# A nanobody against an archaeal adenylate cyclase

The starting design is a 116-residue nanobody that lies across several strands of an adenylate cyclase from *Candidatus* Parvarchaeum acidiphilum ARMAN-4. All structures and binding outcomes here come from computer prediction, not from experiment.

Target sequence: MKEIETKIIDINEKEVRDKLLKIGAKKAENLFYRRYVFSLTKIKEIDEFVRIRTDGKKTTITYKYRKGNGLRNTEEIETEAEDFRKSAKIFEKALKIKPIYQENKVEKWIYKNVEIDIIYGP

Starting nanobody: QVQLVESGGGLVQPRGSLRLSCAASGFTFSTKIMSWYRQAPGKEREMVSTISRDGSITNYSDSVKGRFTISRDNAKNTVYLHMNSLKPEDTAVYYCNALPVRDIPWGQGTQVTVSS

A model of the two together, with the target as the first chain:
Amino acid sequence: MKEIETKIIDINEKEVRDKLLKIGAKKAENLFYRRYVFSLTKIKEIDEFVRIRTDGKKTTITYKYRKGNGLRNTEEIETEAEDFRKSAKIFEKALKIKPIYQENKVEKWIYKNVEIDIIYGP
Amino acid sequence: QVQLVESGGGLVQPRGSLRLSCAASGFTFSTKIMSWYRQAPGKEREMVSTISRDGSITNYSDSVKGRFTISRDNAKNTVYLHMNSLKPEDTAVYYCNALPVRDIPWGQGTQVTVSS
Repeated sequence: MKEIETKIIDINEKEVRDKLLKIGAKKAENLFYRRYVFSLTKIKEIDEFVRIRTDGKKTTITYKYRKGNGLRNTEEIETEAEDFRKSAKIFEKALKIKPIYQENKVEKWIYKNVEIDIIYGP
Repeated sequence: QVQLVESGGGLVQPRGSLRLSCAASGFTFSTKIMSWYRQAPGKEREMVSTISRDGSITNYSDSVKGRFTISRDNAKNTVYLHMNSLKPEDTAVYYCNALPVRDIPWGQGTQVTVSS
């Protein structure tokens, strides 16, 4: 199965879900994420951050650097961590940056070997 | 050393049943959506079924819906496929994988042969 991932914002989630059902896509998972985001560089073309995120079963630490809108201009380094809150606190102290806290829900859908995420929230 | 090992295949008569097992190691099984695929000779590998991390959401292809049941045991790092009412069209090598499949090498699969 090939993984294709894109983010869609400012849309009617019900309309997208209805279209997915119509083409025969199937919901495979529901997720609730909590995260702390440490913004390193955020200017017009560049978005660089560290994110500590958990879905309640797994915590990850992700470094992301993105220039422009394309997937080719993205660097991502990710590893697992044992503790959500301790990991975030370590980065807060090391970077001397106050993180932004966010929560969101994600529905994972599958269509013909393609994974599609519907993301609810900020 | 990430590994998926399928077992439980065999030769069965039409309308027979089989239970396939897939033992996983080398990754955190309980955090992955698991799936079964099959590949008949000369055909592309096709998805048969998926199961969410806690087992609460399952999906089946139209060709197997109502006849096959996917389940998982996270304590044993194992996903199962119970196959009932088998047809000659179900003859294939069956494989499991985690989503996304590009992260986990395919196992050798297990052969299911339904006599015609």

Residues are numbered sequentially along each chain, not by an antibody scheme. The nanobody's CDR2 follows the target strand from K26 to E29, its CDR1 reaches target K58, and its CDR3 meets target M1 and I110. Each variant is made from the best design so far, the incumbent, and compared with it. Target residues are always labelled as such; all others belong to the nanobody.

## CDR2 and the charged patch around target D55

The first variant combines R53T, D54N and N59G. R53 forms salt bridges with target E29 and D55, D54 sits near the like charge of target E29, and N59 rests on target K26 while hydrogen bonding to the backbone of target K27. The result is a poorer predicted binder, with no reliable placement. Losing the salt bridges and hydrogen bond probably outweighs any relief of repulsion, though the three effects cannot be separated.

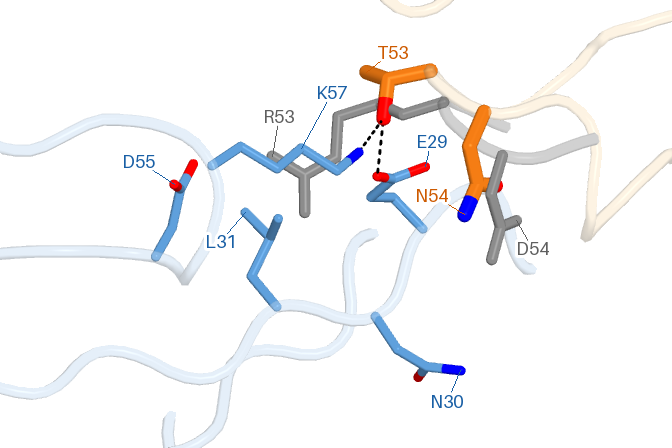
R53T and D54N near target E29, D55 and K57, with old side chains gray, new ones orange and target residues blue. Here and below, any dashes link polar atoms that lie close in one sampled model; only those that persist from model to model count as bonds in the text.

D54Y alone replaces the acid near target E29 with an aromatic ring. Predicted affinity rises, and this variant becomes the incumbent. Y54 hydrogen bonds to target D55 and lies against target D55, K57 and K58, while R53 gains a hydrogen bond to target Y33. Tyrosine plausibly suits this spot because its ring can cover the lysines' hydrocarbon stems while its hydroxyl serves the acid.

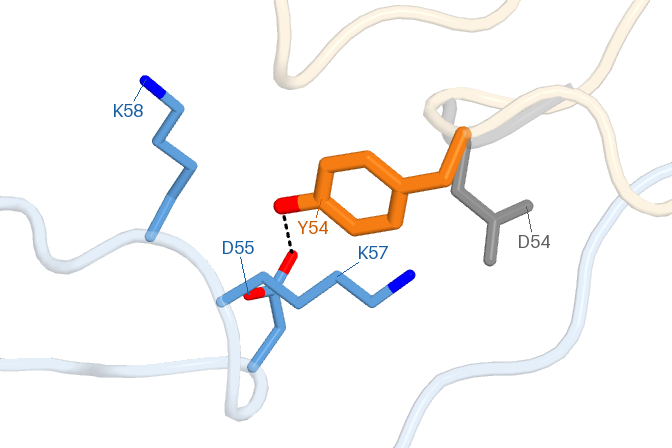
D54Y beside target D55, K57 and K58, with the old binder laid onto the new pose.

S30P and R53I come next. S30, in CDR1, hydrogen bonds to target E80, and R53 pairs with target E29 and D55. The modelled interaction gets weaker. I53 keeps a backbone hydrogen bond and packing with target E29 but loses both salt bridges and the bond to target Y33, while P30 only grazes target K58. Either loss of polar contacts could be responsible.

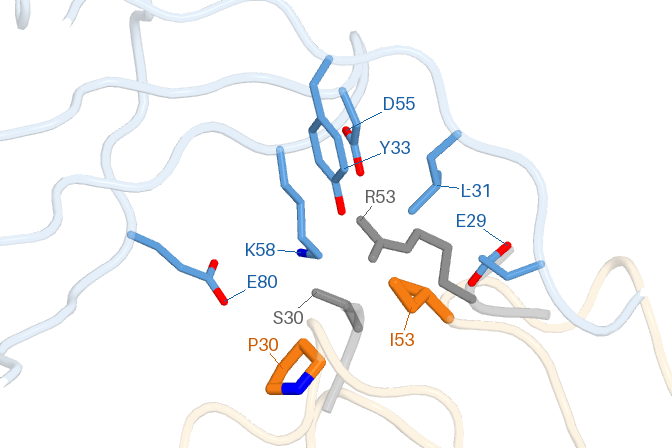
R53I and S30P among target E29, Y33, D55, K58 and E80.

Y54R exchanges the ring beside target D55 for a positive charge, and R102S removes a CDR3 salt bridge to target E3. The pair falls far behind in the prediction, and the model finds no convincing complex. Arginine might pair with target D55, but it would also sit near two lysines; the share due to R102S is unknown.

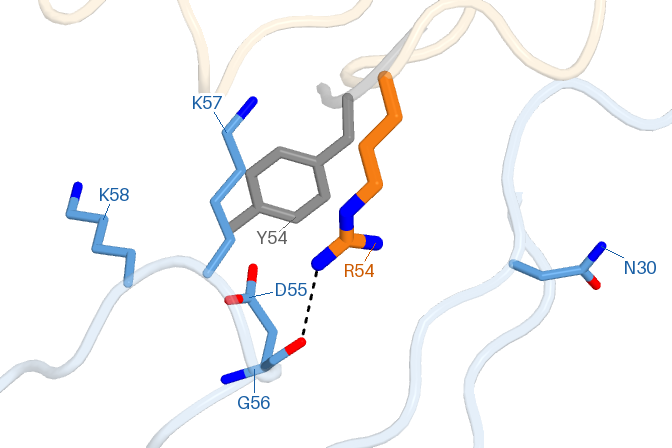
Y54R near target D55, K57 and K58.

## CDR1 and the CDR3 contact with the target's N-terminus

T31R lengthens a residue that just brushes target T60, and R102E reverses the charge facing target E3. This variant is a better predicted binder and takes over as incumbent. R31 forms a salt bridge with target E78, while E102 rests against target M1 and hydrogen bonds to the backbone of target K2. These contacts apparently make up for the lost salt bridge, but neither mutation can be credited alone.

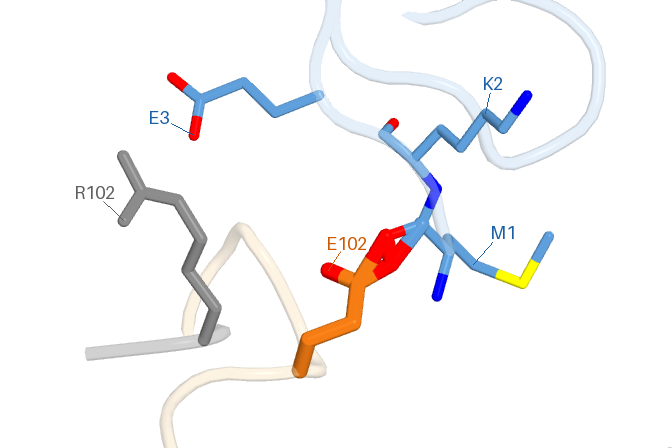
R102E beside target M1, K2 and E3.

P100S replaces a proline that lies against target E3. Predicted affinity is essentially unchanged, so the incumbent stays. S100 makes only glancing contact with target K2 and E115, and W106 meets target M1 as V101 leaves it. The proline's rigid ring seems dispensable.

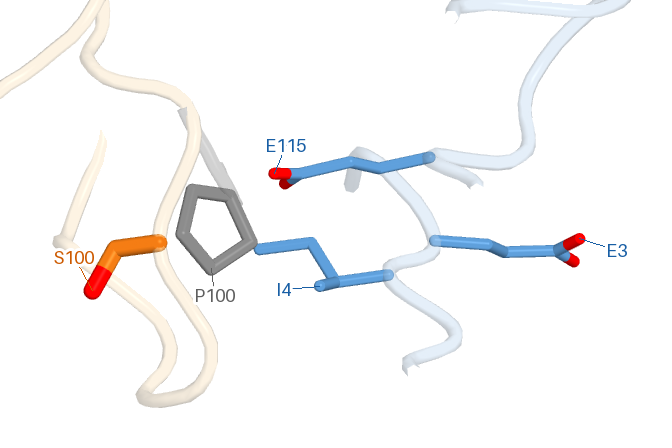
P100S near target E3 and E115.

E102K reverses the charge of the residue touching target M1 and K2. The variant comes out level in the prediction and is not kept. K102 forms a salt bridge with target E3, suggesting that either charge can find a partner at this end of the target.

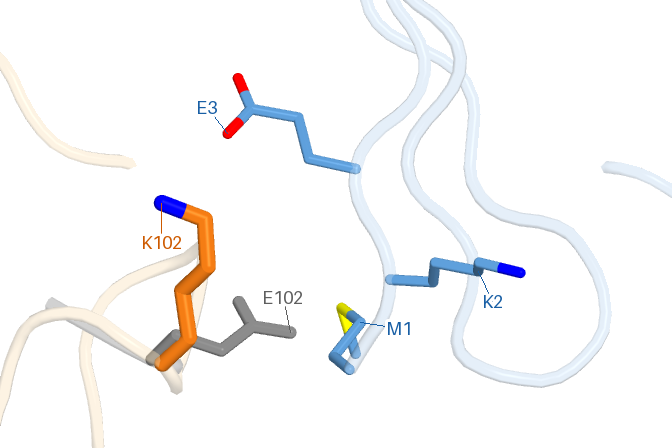
E102K beside target M1, K2 and E3.

## The target's strands at I110 and K26

L99G removes the side chain that rests on target I110. Predicted affinity falls sharply, and no dependable binding geometry emerges. Glycine offers nothing to cover this hydrophobic surface and may also loosen CDR3.

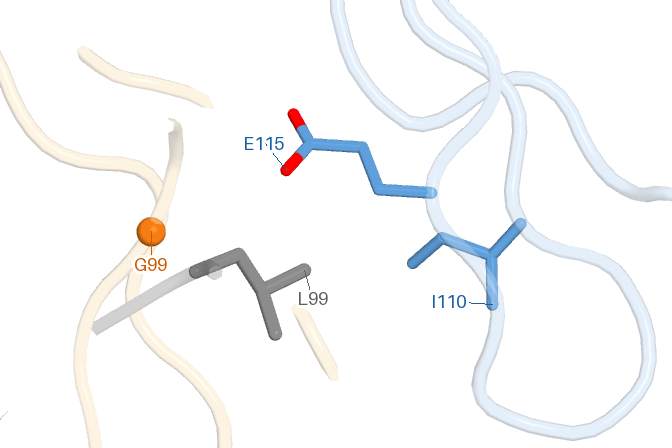
L99G near target I110 and E115, with the variant laid onto the earlier design's pose.

N59V puts a branched hydrocarbon where an amide contacts target K26 and bonds to the backbone of target K27. The modelled interaction gets much weaker, and the nanobody's position becomes uncertain. Valine's side chain cannot hydrogen bond, so the amide probably helps fix CDR2 along this strand.

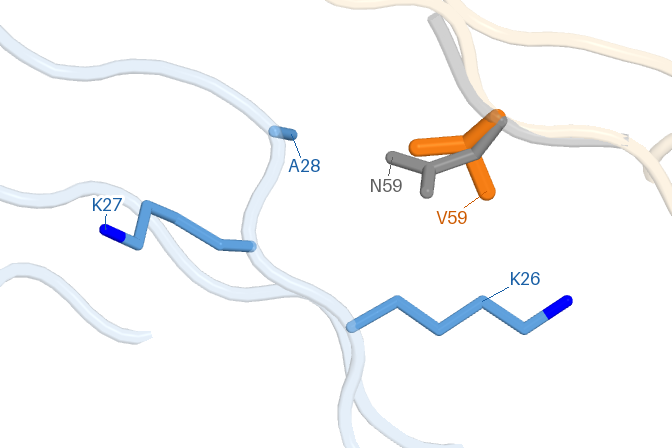
N59V near target K26, K27 and A28, with the variant laid onto the earlier design's pose.

## Combinations across the three loops

Y54T shortens the residue contacting target D55 and K57, while P100Y enlarges the one against target E3. Together they give a much poorer predicted binder that the model cannot place with confidence. Threonine may be too short to do the tyrosine's job, the new ring may crowd CDR3, or both.

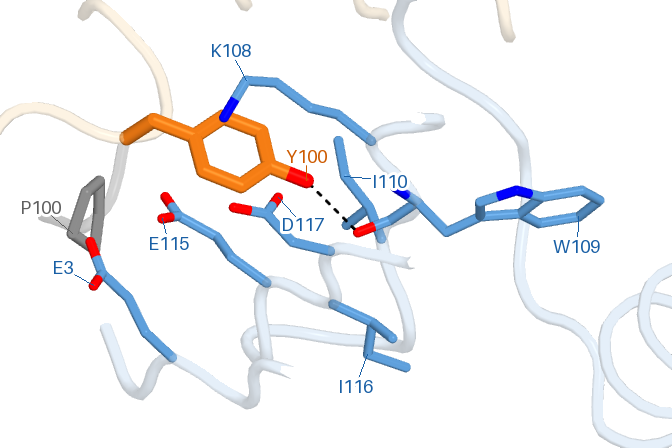
P100Y near target E3, K108, I110 and E115.

The next variant joins R31T, P100S and E102K. The old residues provide, respectively, a salt bridge to target E78, packing against target E3, and contacts with target M1 and K2. It comes out ahead in the prediction, and all three mutations pass into the new incumbent.

The new side chains make only light contacts: T31 with target T60 and E78, S100 with target E3 and E115, and K102 with target L71 and T74. Elsewhere, T28 and S30 gain hydrogen bonds to target E78 and E80, respectively. Better seating of CDR1 may explain the gain. P100S and E102K were each neutral alone, but R31T is untested alone, so the cause could be that reversion or the combination.

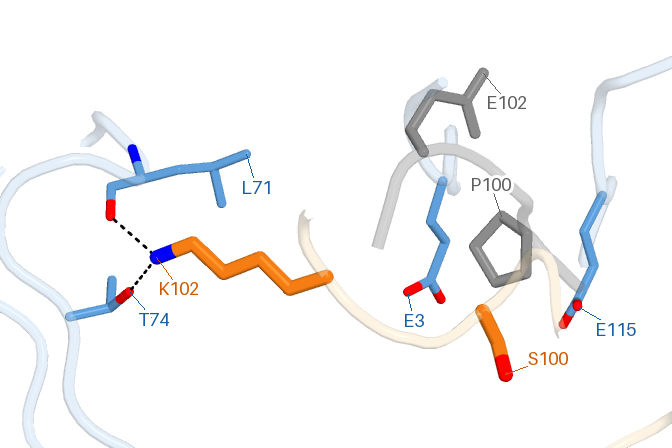
E102K and P100S near target E3, L71, T74 and E115, with the old binder laid onto the new pose.

S35F, I57L and N59V all introduce hydrophobic side chains. S35 grazes target I110, I57 rests on target A28 and E29, and N59 bonds to the backbone of target K27. Predicted affinity falls, and the nanobody moves on the target. F35 reaches target M1 and N113, and L57 meets target K26, A28 and I110, but V59 loses the hydrogen bond and I33 loses its packing with target A28, E29 and K108. N59V is a likely contributor, given its effect alone.

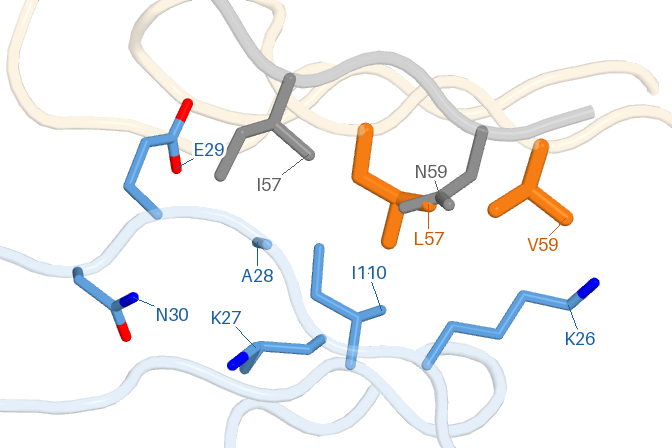
I57L and N59V near the target strand from K26 to N30 and target I110.

S30D places an acid where serine bonds to target E80, and L99F enlarges the residue touching target M1, I110, N113 and V114. The modelled interaction is about as strong as before, and the incumbent remains. D30 gains a salt bridge to target K58 but sits near the like charge of target E80. F99 keeps most of leucine's partners, trading target V114 for E115. Gains and losses may cancel.

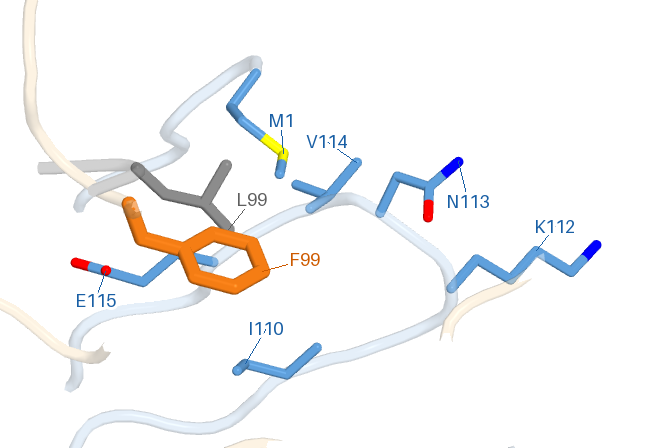
L99F among target M1, I110, N113, V114 and E115.

## The surface at target A28 and E29

I57W puts the largest aromatic side chain where isoleucine lies on target A28 and E29. The variant lands far behind in the prediction, without a trustworthy docked position. The indole is probably too bulky for a site this close to the strand.

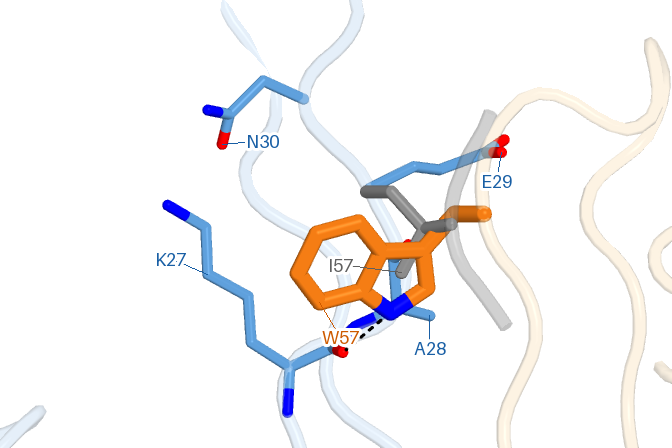
I57W near target K27, A28, E29 and N30.

S52E changes a small residue in contact with target E29. It is a poorer predicted binder. E52 still touches target E29, so two negative charges now adjoin. That repulsion is the likely cost, despite new hydrogen bonds from S100 to target K108 and E115.

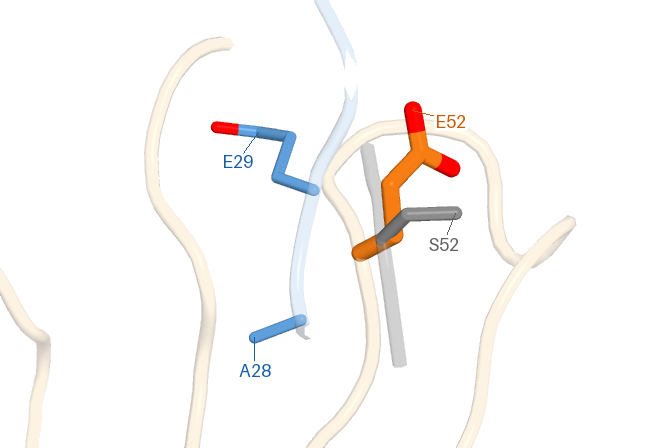
S52E beside target A28 and E29.

## CDR3 near target E115

L99F, S100P and K102V alter the leucine on the target I110 patch and two residues in loose contact, S100 with target E3 and E115, and K102 with target L71 and T74. The modelled interaction weakens. F99 touches target I110, N113 and E115 but not M1 or V114, P100 skims target E5 and E115, and V102 finds no consistent partner. Y37 also loses a hydrogen bond to the backbone of target K112. The contacts do not single out a cause.

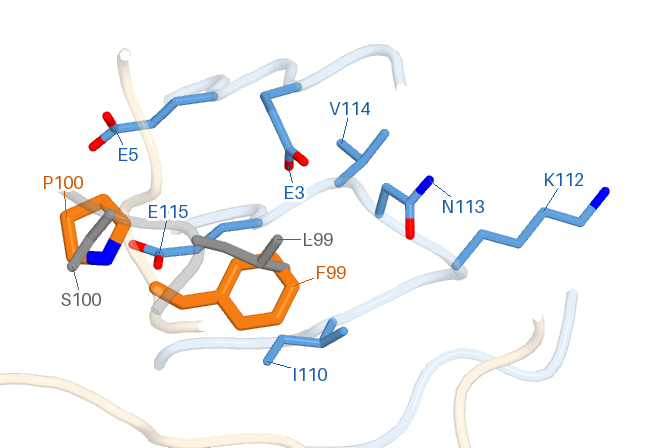
L99F and S100P near target E3, E5, I110, N113 and E115.

## Side chains of CDR2

I57T swaps the isoleucine on target A28 and E29 for a smaller, polar residue. Predicted affinity holds roughly steady, and the mutation is not carried forward. T57 retains contact with target A28, suggesting that a compact, branched side chain suffices here.

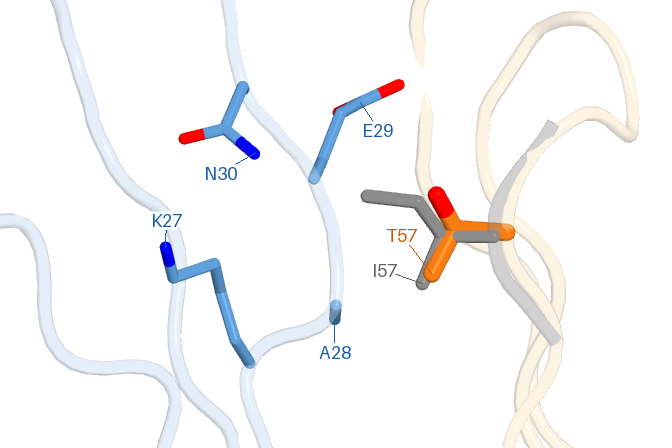
I57T near target K27, A28, E29 and N30.

Y54Q substitutes a flexible amide for the ring that engages target D55, K57 and K58. Predicted affinity drops steeply, and the nanobody settles in a different position. Q54 touches only target K57, and CDR1 loses its hydrogen bonds to target E78 and E80. Hydrogen-bonding ability alone seems insufficient without the ring's shape and reach.

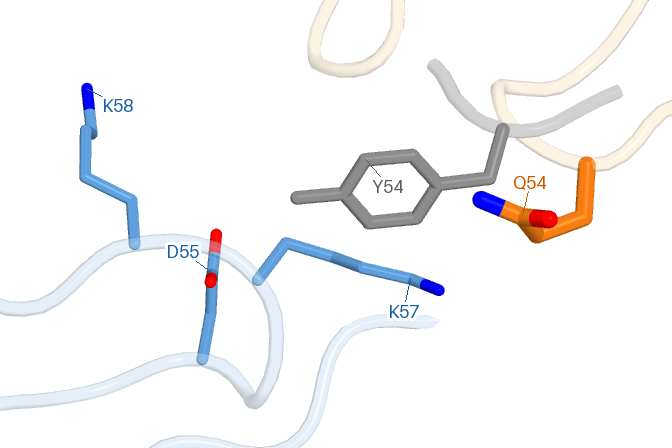
Y54Q beside target D55, K57 and K58.

R53G removes the side chain that pairs with target E29 and D55, touches target L31 and bonds to target Y33. This makes a far poorer predicted binder. Only the backbone hydrogen bond to target E29 survives at this position, which implies that the arginine's side chain supplies much of the hold.

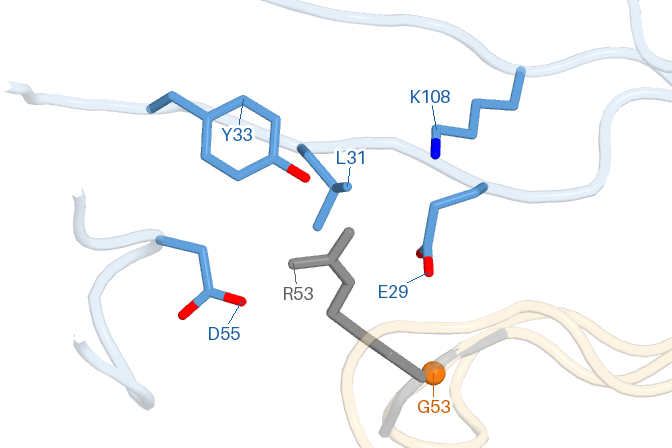
R53G among target E29, L31, Y33, D55 and K108.

## The resulting design

The best design is the incumbent produced by R31T, P100S and E102K. It differs from the start by D54Y, P100S and R102K and is a far better predicted binder, although confidence in its modelled interface is moderate.

Final nanobody: QVQLVESGGGLVQPRGSLRLSCAASGFTFSTKIMSWYRQAPGKEREMVSTISRYGSITNYSDSVKGRFTISRDNAKNTVYLHMNSLKPEDTAVYYCNALSVKDIPWGQGTQVTVSS

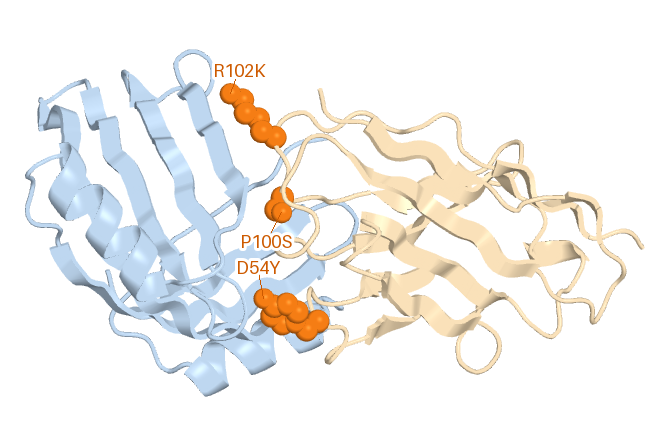
The whole final complex, with the target pale blue, the binder pale orange and side chains that differ from the start as orange spheres.

## What this target asks of a binder

The predictions favor an interface carried by three CDR2 residues and one in CDR3. They call for arginine at 53 to bridge target E29 and D55, and tyrosine at 54 to bond to target D55 while covering target K57 and K58. They prefer asparagine at 59, bonded to the backbone of target K27, and a substantial hydrophobic side chain at 99 over target I110. Leucine serves there, and phenylalanine shows no advantage in the combinations tried.

Around this core, the predictions favor a compact residue at 57, isoleucine or threonine, and a small, uncharged one at 52. Hydrogen bonds from T28 and S30 to target E78 and E80 accompany the best design. Position 100 accepts proline or serine, and 102 accepts either charge.

The changes to avoid, by these predictions, are glycine at 53 or 99, loss of the ring at 54, valine at 59, tryptophan at 57, and an acid at 52 beside target E29.